# Fitting a nanobody to a cupin surface

How does a protein grip a patch of strands and loops where nonpolar side chains sit among polar groups and exposed backbone? Covering nonpolar surface is favorable, but each buried polar group gives up water and needs a new partner. That is the problem at this site on a ChrR-like cupin domain-containing protein from Pseudomonadota.

Target: MPTTDNDTTIDFNFGRDIPVPEDFEFEPYQLGIREGVDICVLFSENVGDKTGADLAFLKYQPGAYVPGHVHIGYETVLVLQGQYIENGVEYRPGSFIVRAPGTCHSMASQEGCLILASRYKPVQQLPN

Starting nanobody: EVQLVESGGGLVQAGGSLRLSCVASGIDISTNVLAWYRQPPGNERDWVATIRDEKLYYADSVKGRFTVSRDNAKNTLYLQMNSLEPEDTATYYCWDDTNEIWGQGTLVTVSS

Structure prediction before any mutation:
Amino acid sequence: MPTTDNDTTIDFNFGRDIPVPEDFEFEPYQLGIREGVDICVLFSENVGDKTGADLAFLKYQPGAYVPGHVHIGYETVLVLQGQYIENGVEYRPGSFIVRAPGTCHSMASQEGCLILASRYKPVQQLPN
Amino acid sequence: EVQLVESGGGLVQAGGSLRLSCVASGIDISTNVLAWYRQPPGNERDWVATIRDEKLYYADSVKGRFTVSRDNAKNTLYLQMNSLEPEDTATYYCWDDTNEIWGQGTLVTVSS
């Protein structure tokens, strides 16, 4: 698996949408102005407006758009259902995207999608 | 060579206005997803505004005060900034989301 200096995209090519259990609880995503995006948080270390490490499912309605942020750590996206658009590129179920620190990626969908998204904190190195 | 070059920054008193320009060369930006970001001193680069498929999107902090637009004949993205506040002080960057290209930035300083 390519790892460290560039974005990585791996296509597992599921060939179909992956069903979501009905007992997942989604709420409207309240970060900024994100109409048409629902979230199911698995864990979050966010503090106020500052982003920490997190893991969540994100459900995009048709036409949803989320502006990019410059990442301070790695982020990942796995596409589970529908059409995910990142920086204008379309991805299908089974696409797995690793975003390197210092990159900026928007997220959108024209047809709607479900993704699993994670953010990681950078590892702090200690002086010798 | 592909470049985005911002201009129009400067020093302005609170309540004033500025218009930033981002001129693209080496690419045609007429159908691209384009955005403005800003980086306040000592802080991370924050999203300001986007133009995507003729729709306009704004951060809450600038809604009603800032307007993003594009002039395809000039291959230029604009940010009209009105009712400026000291908290708007930042280096402003244009971003071509489609090609993943940053401009070099233009400094805006809003004095109280």

Every structure and effect on binding here is computed, a presumably sensible estimate rather than a measurement. Numbering is sequential along each chain, not an antibody scheme, and residues are the binder's unless assigned to the target. Each mutant is built on and compared with the best design so far, the reference.

## 1. Thr50Ser + Tyr58Phe

What happens when CDR2 sheds a methyl and a hydroxyl?

Prediction: The mutant scores far below the starting design. Thr50 lies against target Tyr65 and hydrogen-bonds to it, while Tyr58 only grazes target Ile33. The mutant cannot be placed reliably, and neither mutation can be singled out.

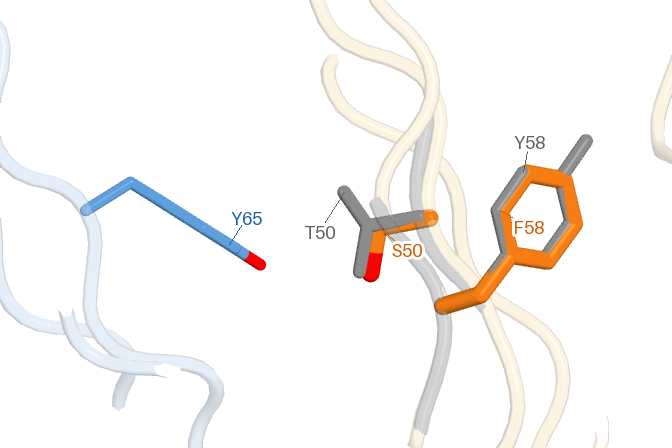
Thr50Ser + Tyr58Phe is overlaid on the earlier pose beside target Tyr65, with old side chains gray, new ones orange and the target blue. Throughout, dashed lines are the polar contacts of just the one model drawn; a bond that most other predictions lack is treated as absent in the text.

## 2. Arg52Leu + Thr98Asn + Glu100Asn

What if CDR2 trades a charge for a leucine and CDR3 takes two amides?

Prediction: Predicted affinity rises, and this becomes the reference. Leu52 keeps arginine's contact with target Tyr65 and adds target Gln110; both asparagines touch only lightly. Replacing Glu100 sacrifices a hydrogen bond to target Asn87 but may relieve repulsion from target Asp7.

The binder also shifts. Val33 meets target Gly88, Trp47 meets target Tyr65, and Tyr57 hydrogen-bonds to the target's Gly63 backbone, while Tyr37 and Trp102 lose packing. The gain belongs to the mutations as a set.

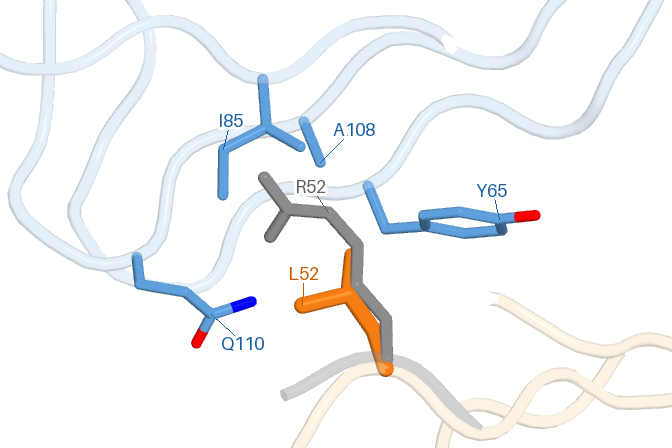
Arg52Leu appears near target Tyr65, Ile85 and Gln110, with the old binder overlaid on the new pose.

## 3. Lys55Tyr

How does a ring fare in place of this CDR2 lysine?

Prediction: Predicted binding is weaker. A hydrogen bond to target Gln110 gives way to simple packing, and Leu52 loses target Tyr65. A new contact between Trp95 and target Ser106 apparently does not compensate.

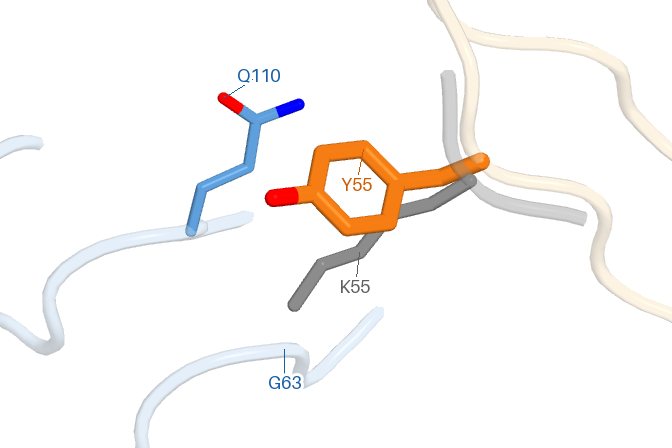
Lys55Tyr is shown with target Gly63 and Gln110.

## 4. Thr50Leu + Tyr57Leu

Can leucines replace two hydroxyl-bearing CDR2 residues?

Prediction: Predicted affinity falls sharply. Thr50 hydrogen-bonds to target Tyr65, and Tyr57 to target Gly63 and Gln110. Leucine side chains cannot do this, which may be why no dependable arrangement emerges.

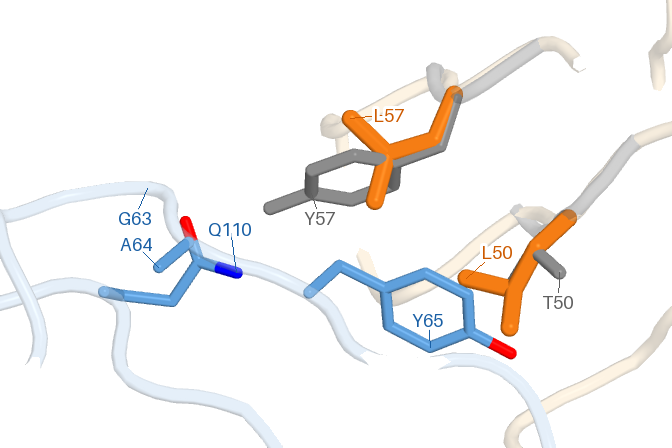
Thr50Leu + Tyr57Leu is overlaid on the earlier pose near target Gly63, Tyr65 and Gln110.

## 5. Lys55Thr + Asp97Glu

What comes of shortening a CDR2 side chain and lengthening a CDR3 acid?

Prediction: Predicted binding is stronger, and both mutations carry forward. Glu97 retains aspartate's contact with target Asn87 and hydrogen bond to target Ser106, and adds a bond to target Tyr65. That extra reach plausibly outweighs the loss of Lys55's bond to target Gln110 and Leu52's contact with target Tyr65.

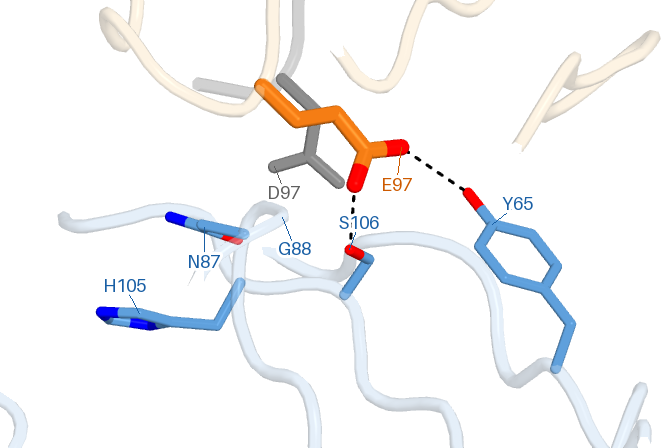
Asp97Glu is shown with target Tyr65, Asn87 and Ser106.

## 6. Tyr57Ser

Is a hydroxyl without the ring enough here?

Prediction: The mutant is far inferior by the score. Ser57 still touches target Tyr65 but loses both packing and hydrogen bonding with target Gly63, probably because it is too short. Trp47 also loses target Ile33.

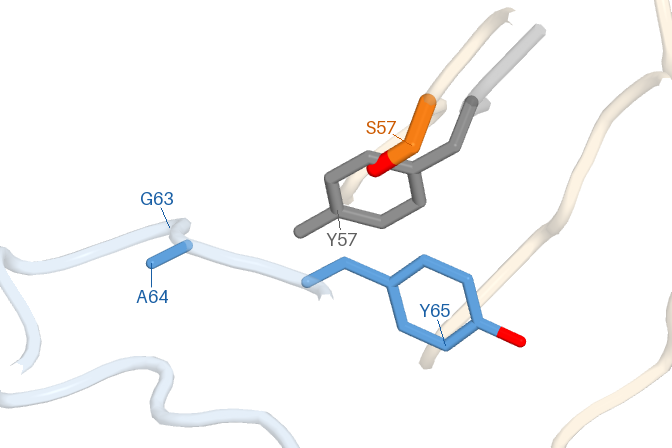
Tyr57Ser appears beside target Gly63, Ala64 and Tyr65.

## 7. Asp53Glu + Glu97Tyr + Asn100Asp

What about a longer acid at 53, a ring at 97 and a charge at 100?

Prediction: Predicted affinity decreases greatly. In the reference, Asp53 hydrogen-bonds to target Gln110, Glu97 bridges target Tyr65 and Ser106, and Asn100 has no stable partner. Losing the bridge is one possible cause, but the mutant's placement is too uncertain to tell.

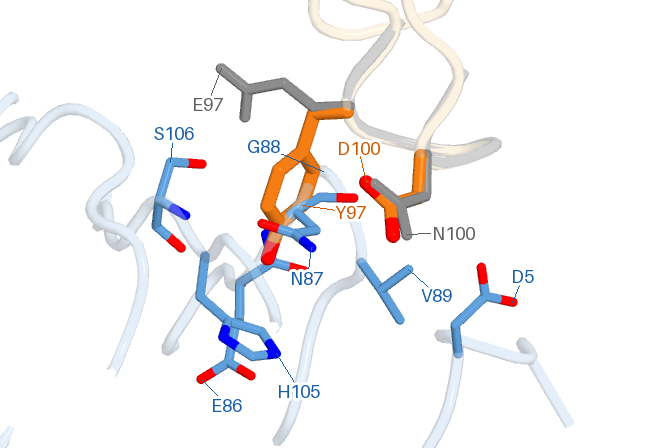
Glu97Tyr + Asn100Asp is overlaid on the earlier pose near target Asp5, Asn87 and Ser106.

## 8. Tyr57Phe

Is the ring without its hydroxyl enough?

Prediction: The mutant scores far below the reference. No trustworthy complex forms in the model. Since only the hydroxyl is removed, its likely role in bonding to the target's Gly63 backbone looks important.

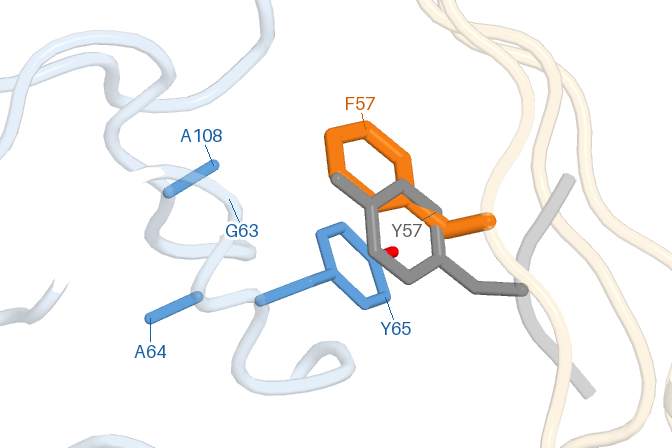
Tyr57Phe is shown with target Gly63, Tyr65 and Ala108.

## 9. Leu52His + Tyr57Phe + Trp95Tyr

How does phenylalanine fare alongside two other new rings?

Prediction: Predicted binding is much weaker. Leu52 normally contacts target Gln110, and Trp95 in CDR3 covers target Gly68, Asn87 and Cys104; the new contacts are unresolved. Tyr57Phe is costly by itself, so we learn little about its companions.

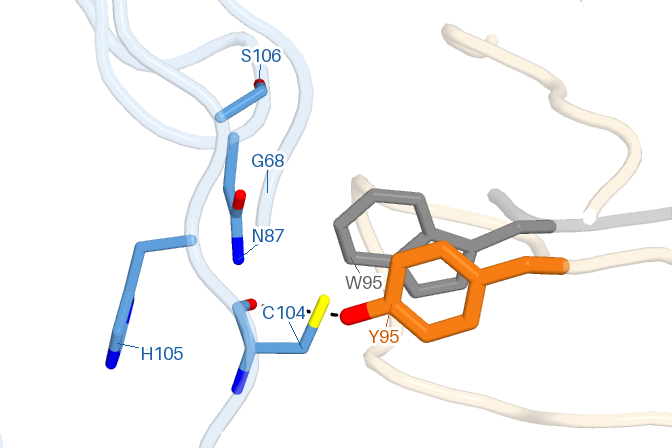
Trp95Tyr appears with target Gly68, Asn87 and Cys104.

## 10. Tyr57Pro + Asn98Gly

What if CDR2 gains a rigid residue and CDR3 a flexible one?

Prediction: Predicted affinity falls steeply. The original residues hydrogen-bond to the target backbone, Tyr57 at Gly63 and Asn98 at Gly88. The mutant has no settled placement, perhaps through losing these bonds or through altered loop shapes.

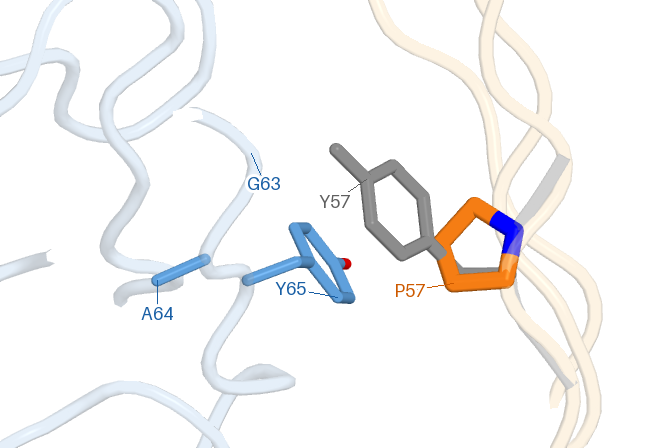
Tyr57Pro is overlaid on the earlier pose beside target Gly63, Ala64 and Tyr65.

## 11. Glu97Met

Can a nonpolar chain of similar length stand in for glutamate?

Prediction: By the score, the mutant is far inferior. It finds no reliable position on the target. Methionine cannot reproduce the carboxylate's bonds to target Tyr65 and Ser106, suggesting that reach alone is insufficient.

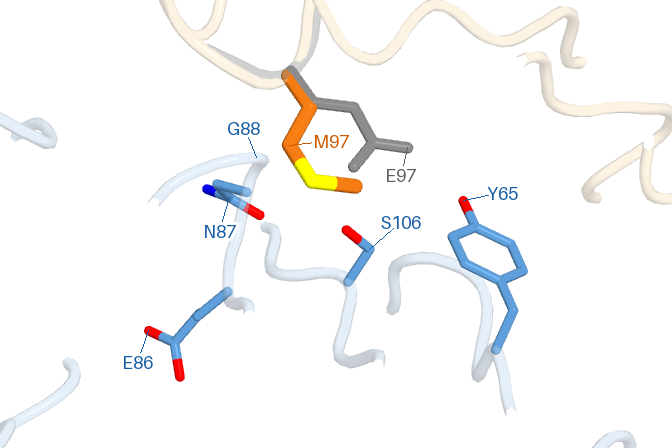
Glu97Met is overlaid on the earlier pose near target Tyr65, Asn87 and Ser106.

## 12. Thr31Asp + Glu97Asp + Asn98Asp

What do aspartates in CDR1 and CDR3 do together?

Prediction: Predicted binding is far weaker. The binder sits differently, with Asp97 brushing target Gln30 and His69 instead of bridging target Tyr65 and Ser106. Asp98 leaves target Gly88 to graze target Lys50, which the previously unengaged position 31 also skims. Such light contacts seem poor substitutes for hydrogen bonds.

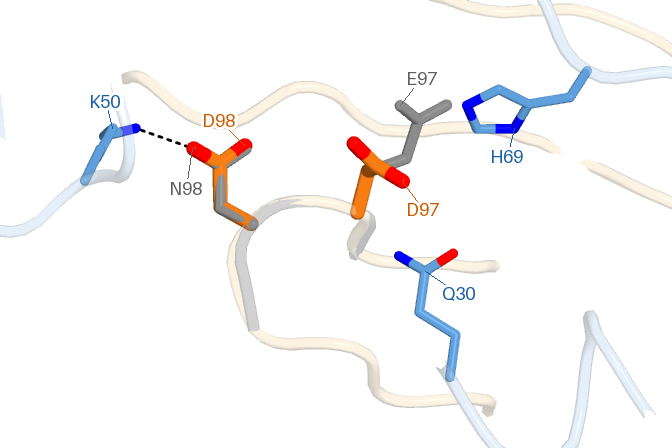
Glu97Asp + Asn98Asp appears near target Gln30, Lys50 and His69, with the old binder overlaid on the new pose.

## 13. Leu52Arg + Glu97Asp

What if two positions return to their starting residues?

Prediction: Predicted affinity decreases sharply. Arg52 contacts target Tyr65 instead of target Gln110, and Asp97 keeps only its bond to target Ser106. As the binder shifts, Tyr37 and Trp102 gain packing, but Val33 loses target Gly88, and target Tyr65 loses Trp47's contact and Thr50's hydrogen bond. Together, Leu52 and Glu97 appear to help seat the wider interface.

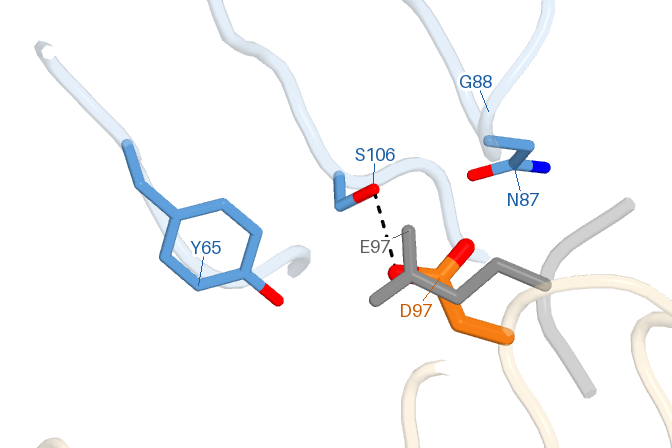
Glu97Asp is shown with target Tyr65, Asn87 and Ser106.

## 14. Asp53Gly

What follows from removing this CDR2 side chain altogether?

Prediction: The mutant scores above the reference and replaces it. Asp53's hydrogen bond to target Gln110 disappears, and glycine makes no lasting contact, so the contacts do not explain the gain. Greater backbone freedom is one possibility.

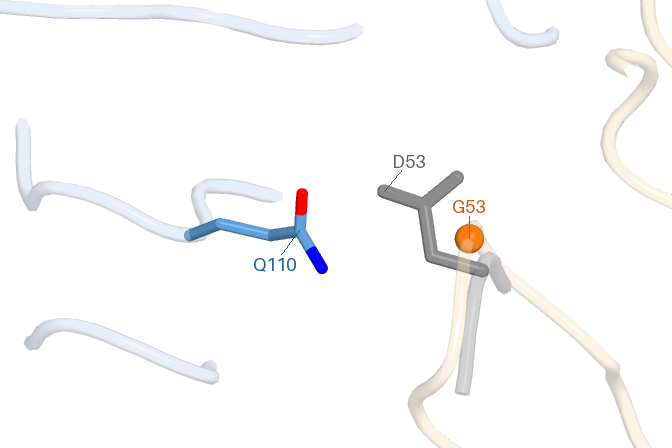
Asp53Gly appears beside target Gln110.

## 15. Glu97Asp + Asn98Asp

How do the neighboring aspartates fare with Thr31 left alone?

Prediction: Predicted binding is much weaker. No credible placement emerges. Asp97 may be too short to bridge target Tyr65 and Ser106, while Asp98 lacks the amide donor that probably serves the target's Gly88 backbone.

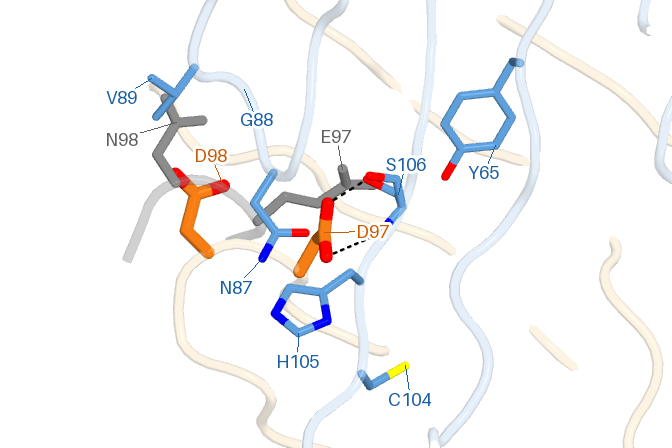
Glu97Asp + Asn98Asp is shown with target Tyr65, Gly88 and Ser106.

## 16. Val33Tyr

What does a larger side chain bring to CDR1?

Prediction: Predicted affinity falls a long way. Tyr33 keeps valine's contact with target Gly88 and adds target Ile85, but Leu52 loses target Ile85 and Gln110. The ring may crowd the leucine out.

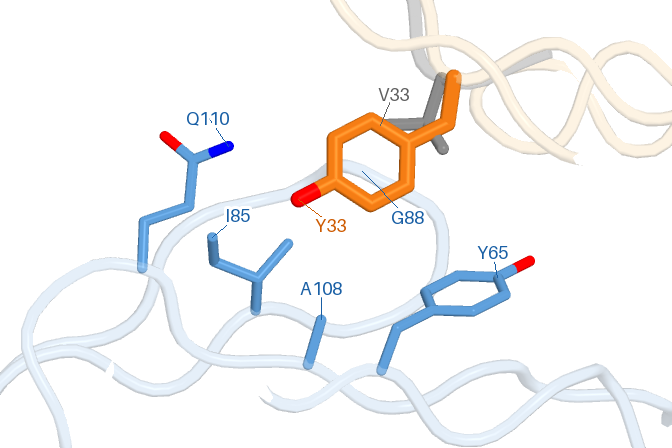
Val33Tyr appears with target Ile85, Gly88 and Gln110.

## 17. Val33Arg + Glu97Gln

What if position 33 turns positive and position 97 neutral?

Prediction: This pair scores far below the reference. Its geometry is uncertain. Arginine may be too bulky for valine's place against target Gly88, and glutamine may accept hydrogen bonds from target Tyr65 and Ser106 less well than glutamate.

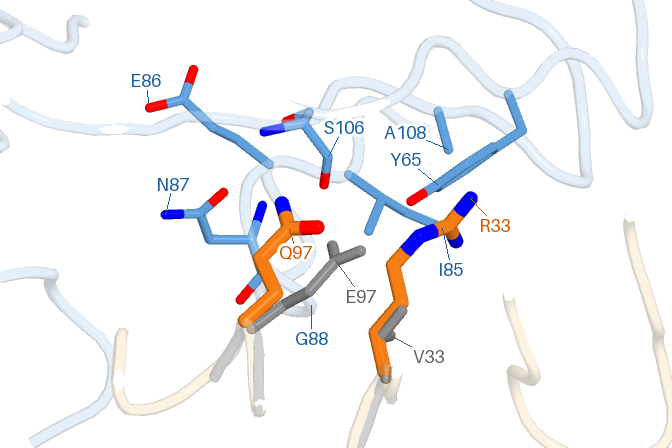
Val33Arg + Glu97Gln is overlaid on the earlier pose near target Tyr65, Gly88 and Ser106.

## 18. Asn98Leu

Can a hydrocarbon of similar shape replace this amide?

Prediction: Predicted affinity decreases. Asn98 rests against target Gly88 and hydrogen-bonds to its backbone, whereas leucine only skims target Asn87, Gly88 and Val89. This loop seems to prefer a polar partner.

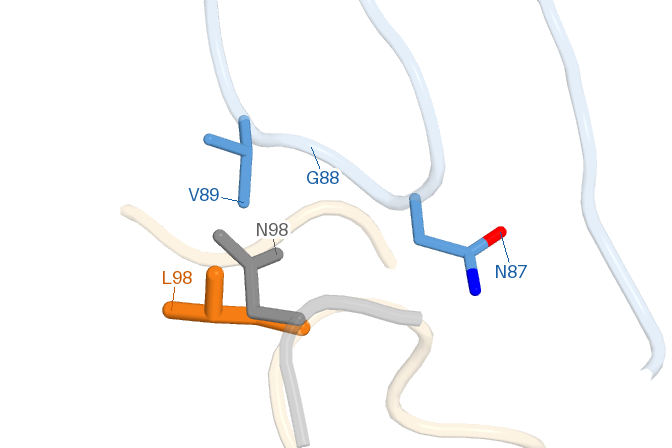
Asn98Leu is shown with target Asn87, Gly88 and Val89.

## 19. Tyr57Phe

With Gly53 now in CDR2, how does removing this hydroxyl play out?

Prediction: Predicted binding is again far weaker. This time Phe57 still lies against target Gly63 and Tyr65, and only its backbone hydrogen bond is missing, which strengthens the case for the hydroxyl.

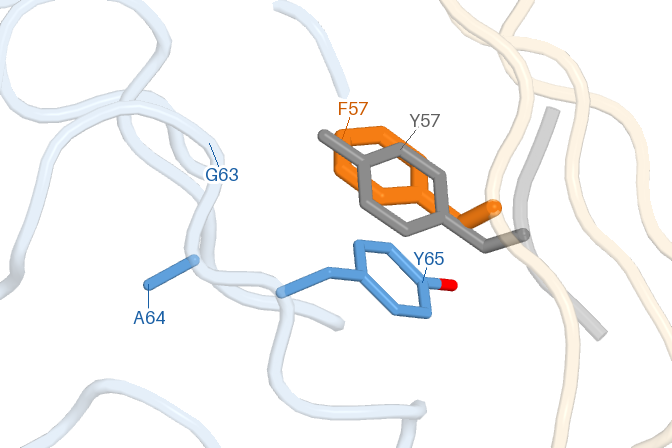
Tyr57Phe appears beside target Gly63, Ala64 and Tyr65.

## What this target wants

The best design is mutant 14, which scores far above the start and has a confidently predicted interface. It carries Arg52Leu + Asp53Gly + Lys55Thr + Asp97Glu + Thr98Asn + Glu100Asn.

Final nanobody: EVQLVESGGGLVQAGGSLRLSCVASGIDISTNVLAWYRQPPGNERDWVATILGETLYYADSVKGRFTVSRDNAKNTLYLQMNSLEPEDTATYYCWDENNNIWGQGTLVTVSS

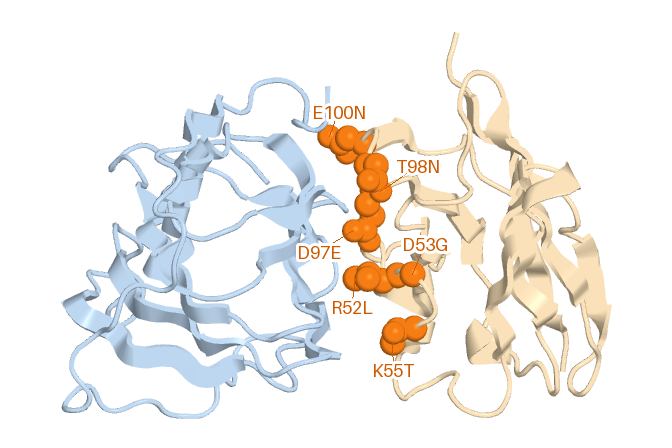
The final complex shows the target in pale blue and the binder in pale orange, with changed side chains as orange spheres.

The predictions favor hydrogen bonding by side chains of suitable reach. Position 57 calls for tyrosine, with its ring against target Tyr65 and its hydroxyl apparently at the target's Gly63 backbone. Position 97 favors glutamate, spanning target Tyr65 and Ser106, and position 98 an amide for the target's Gly88 backbone. Thr50 also bonds to target Tyr65, though it is never mutated alone.

Nonpolar contacts surround these bonds. Compact Val33 meets target Gly88, Leu52 meets target Ile85 and Gln110, and Trp95 covers target Gly68 and Cys104. In the untested framework, Trp47 covers target Ile33, Tyr65 and Pro67, while Tyr37 adds a bond to the target's Gly68 backbone.

The predictions disfavor bulk at 33, tyrosine at 55, leucine at 98, any tested replacement of Tyr57, and mutants that shorten or neutralize Glu97. Yet some hydrogen bonds appear dispensable: the best design does without those from positions 53 and 55 to target Gln110.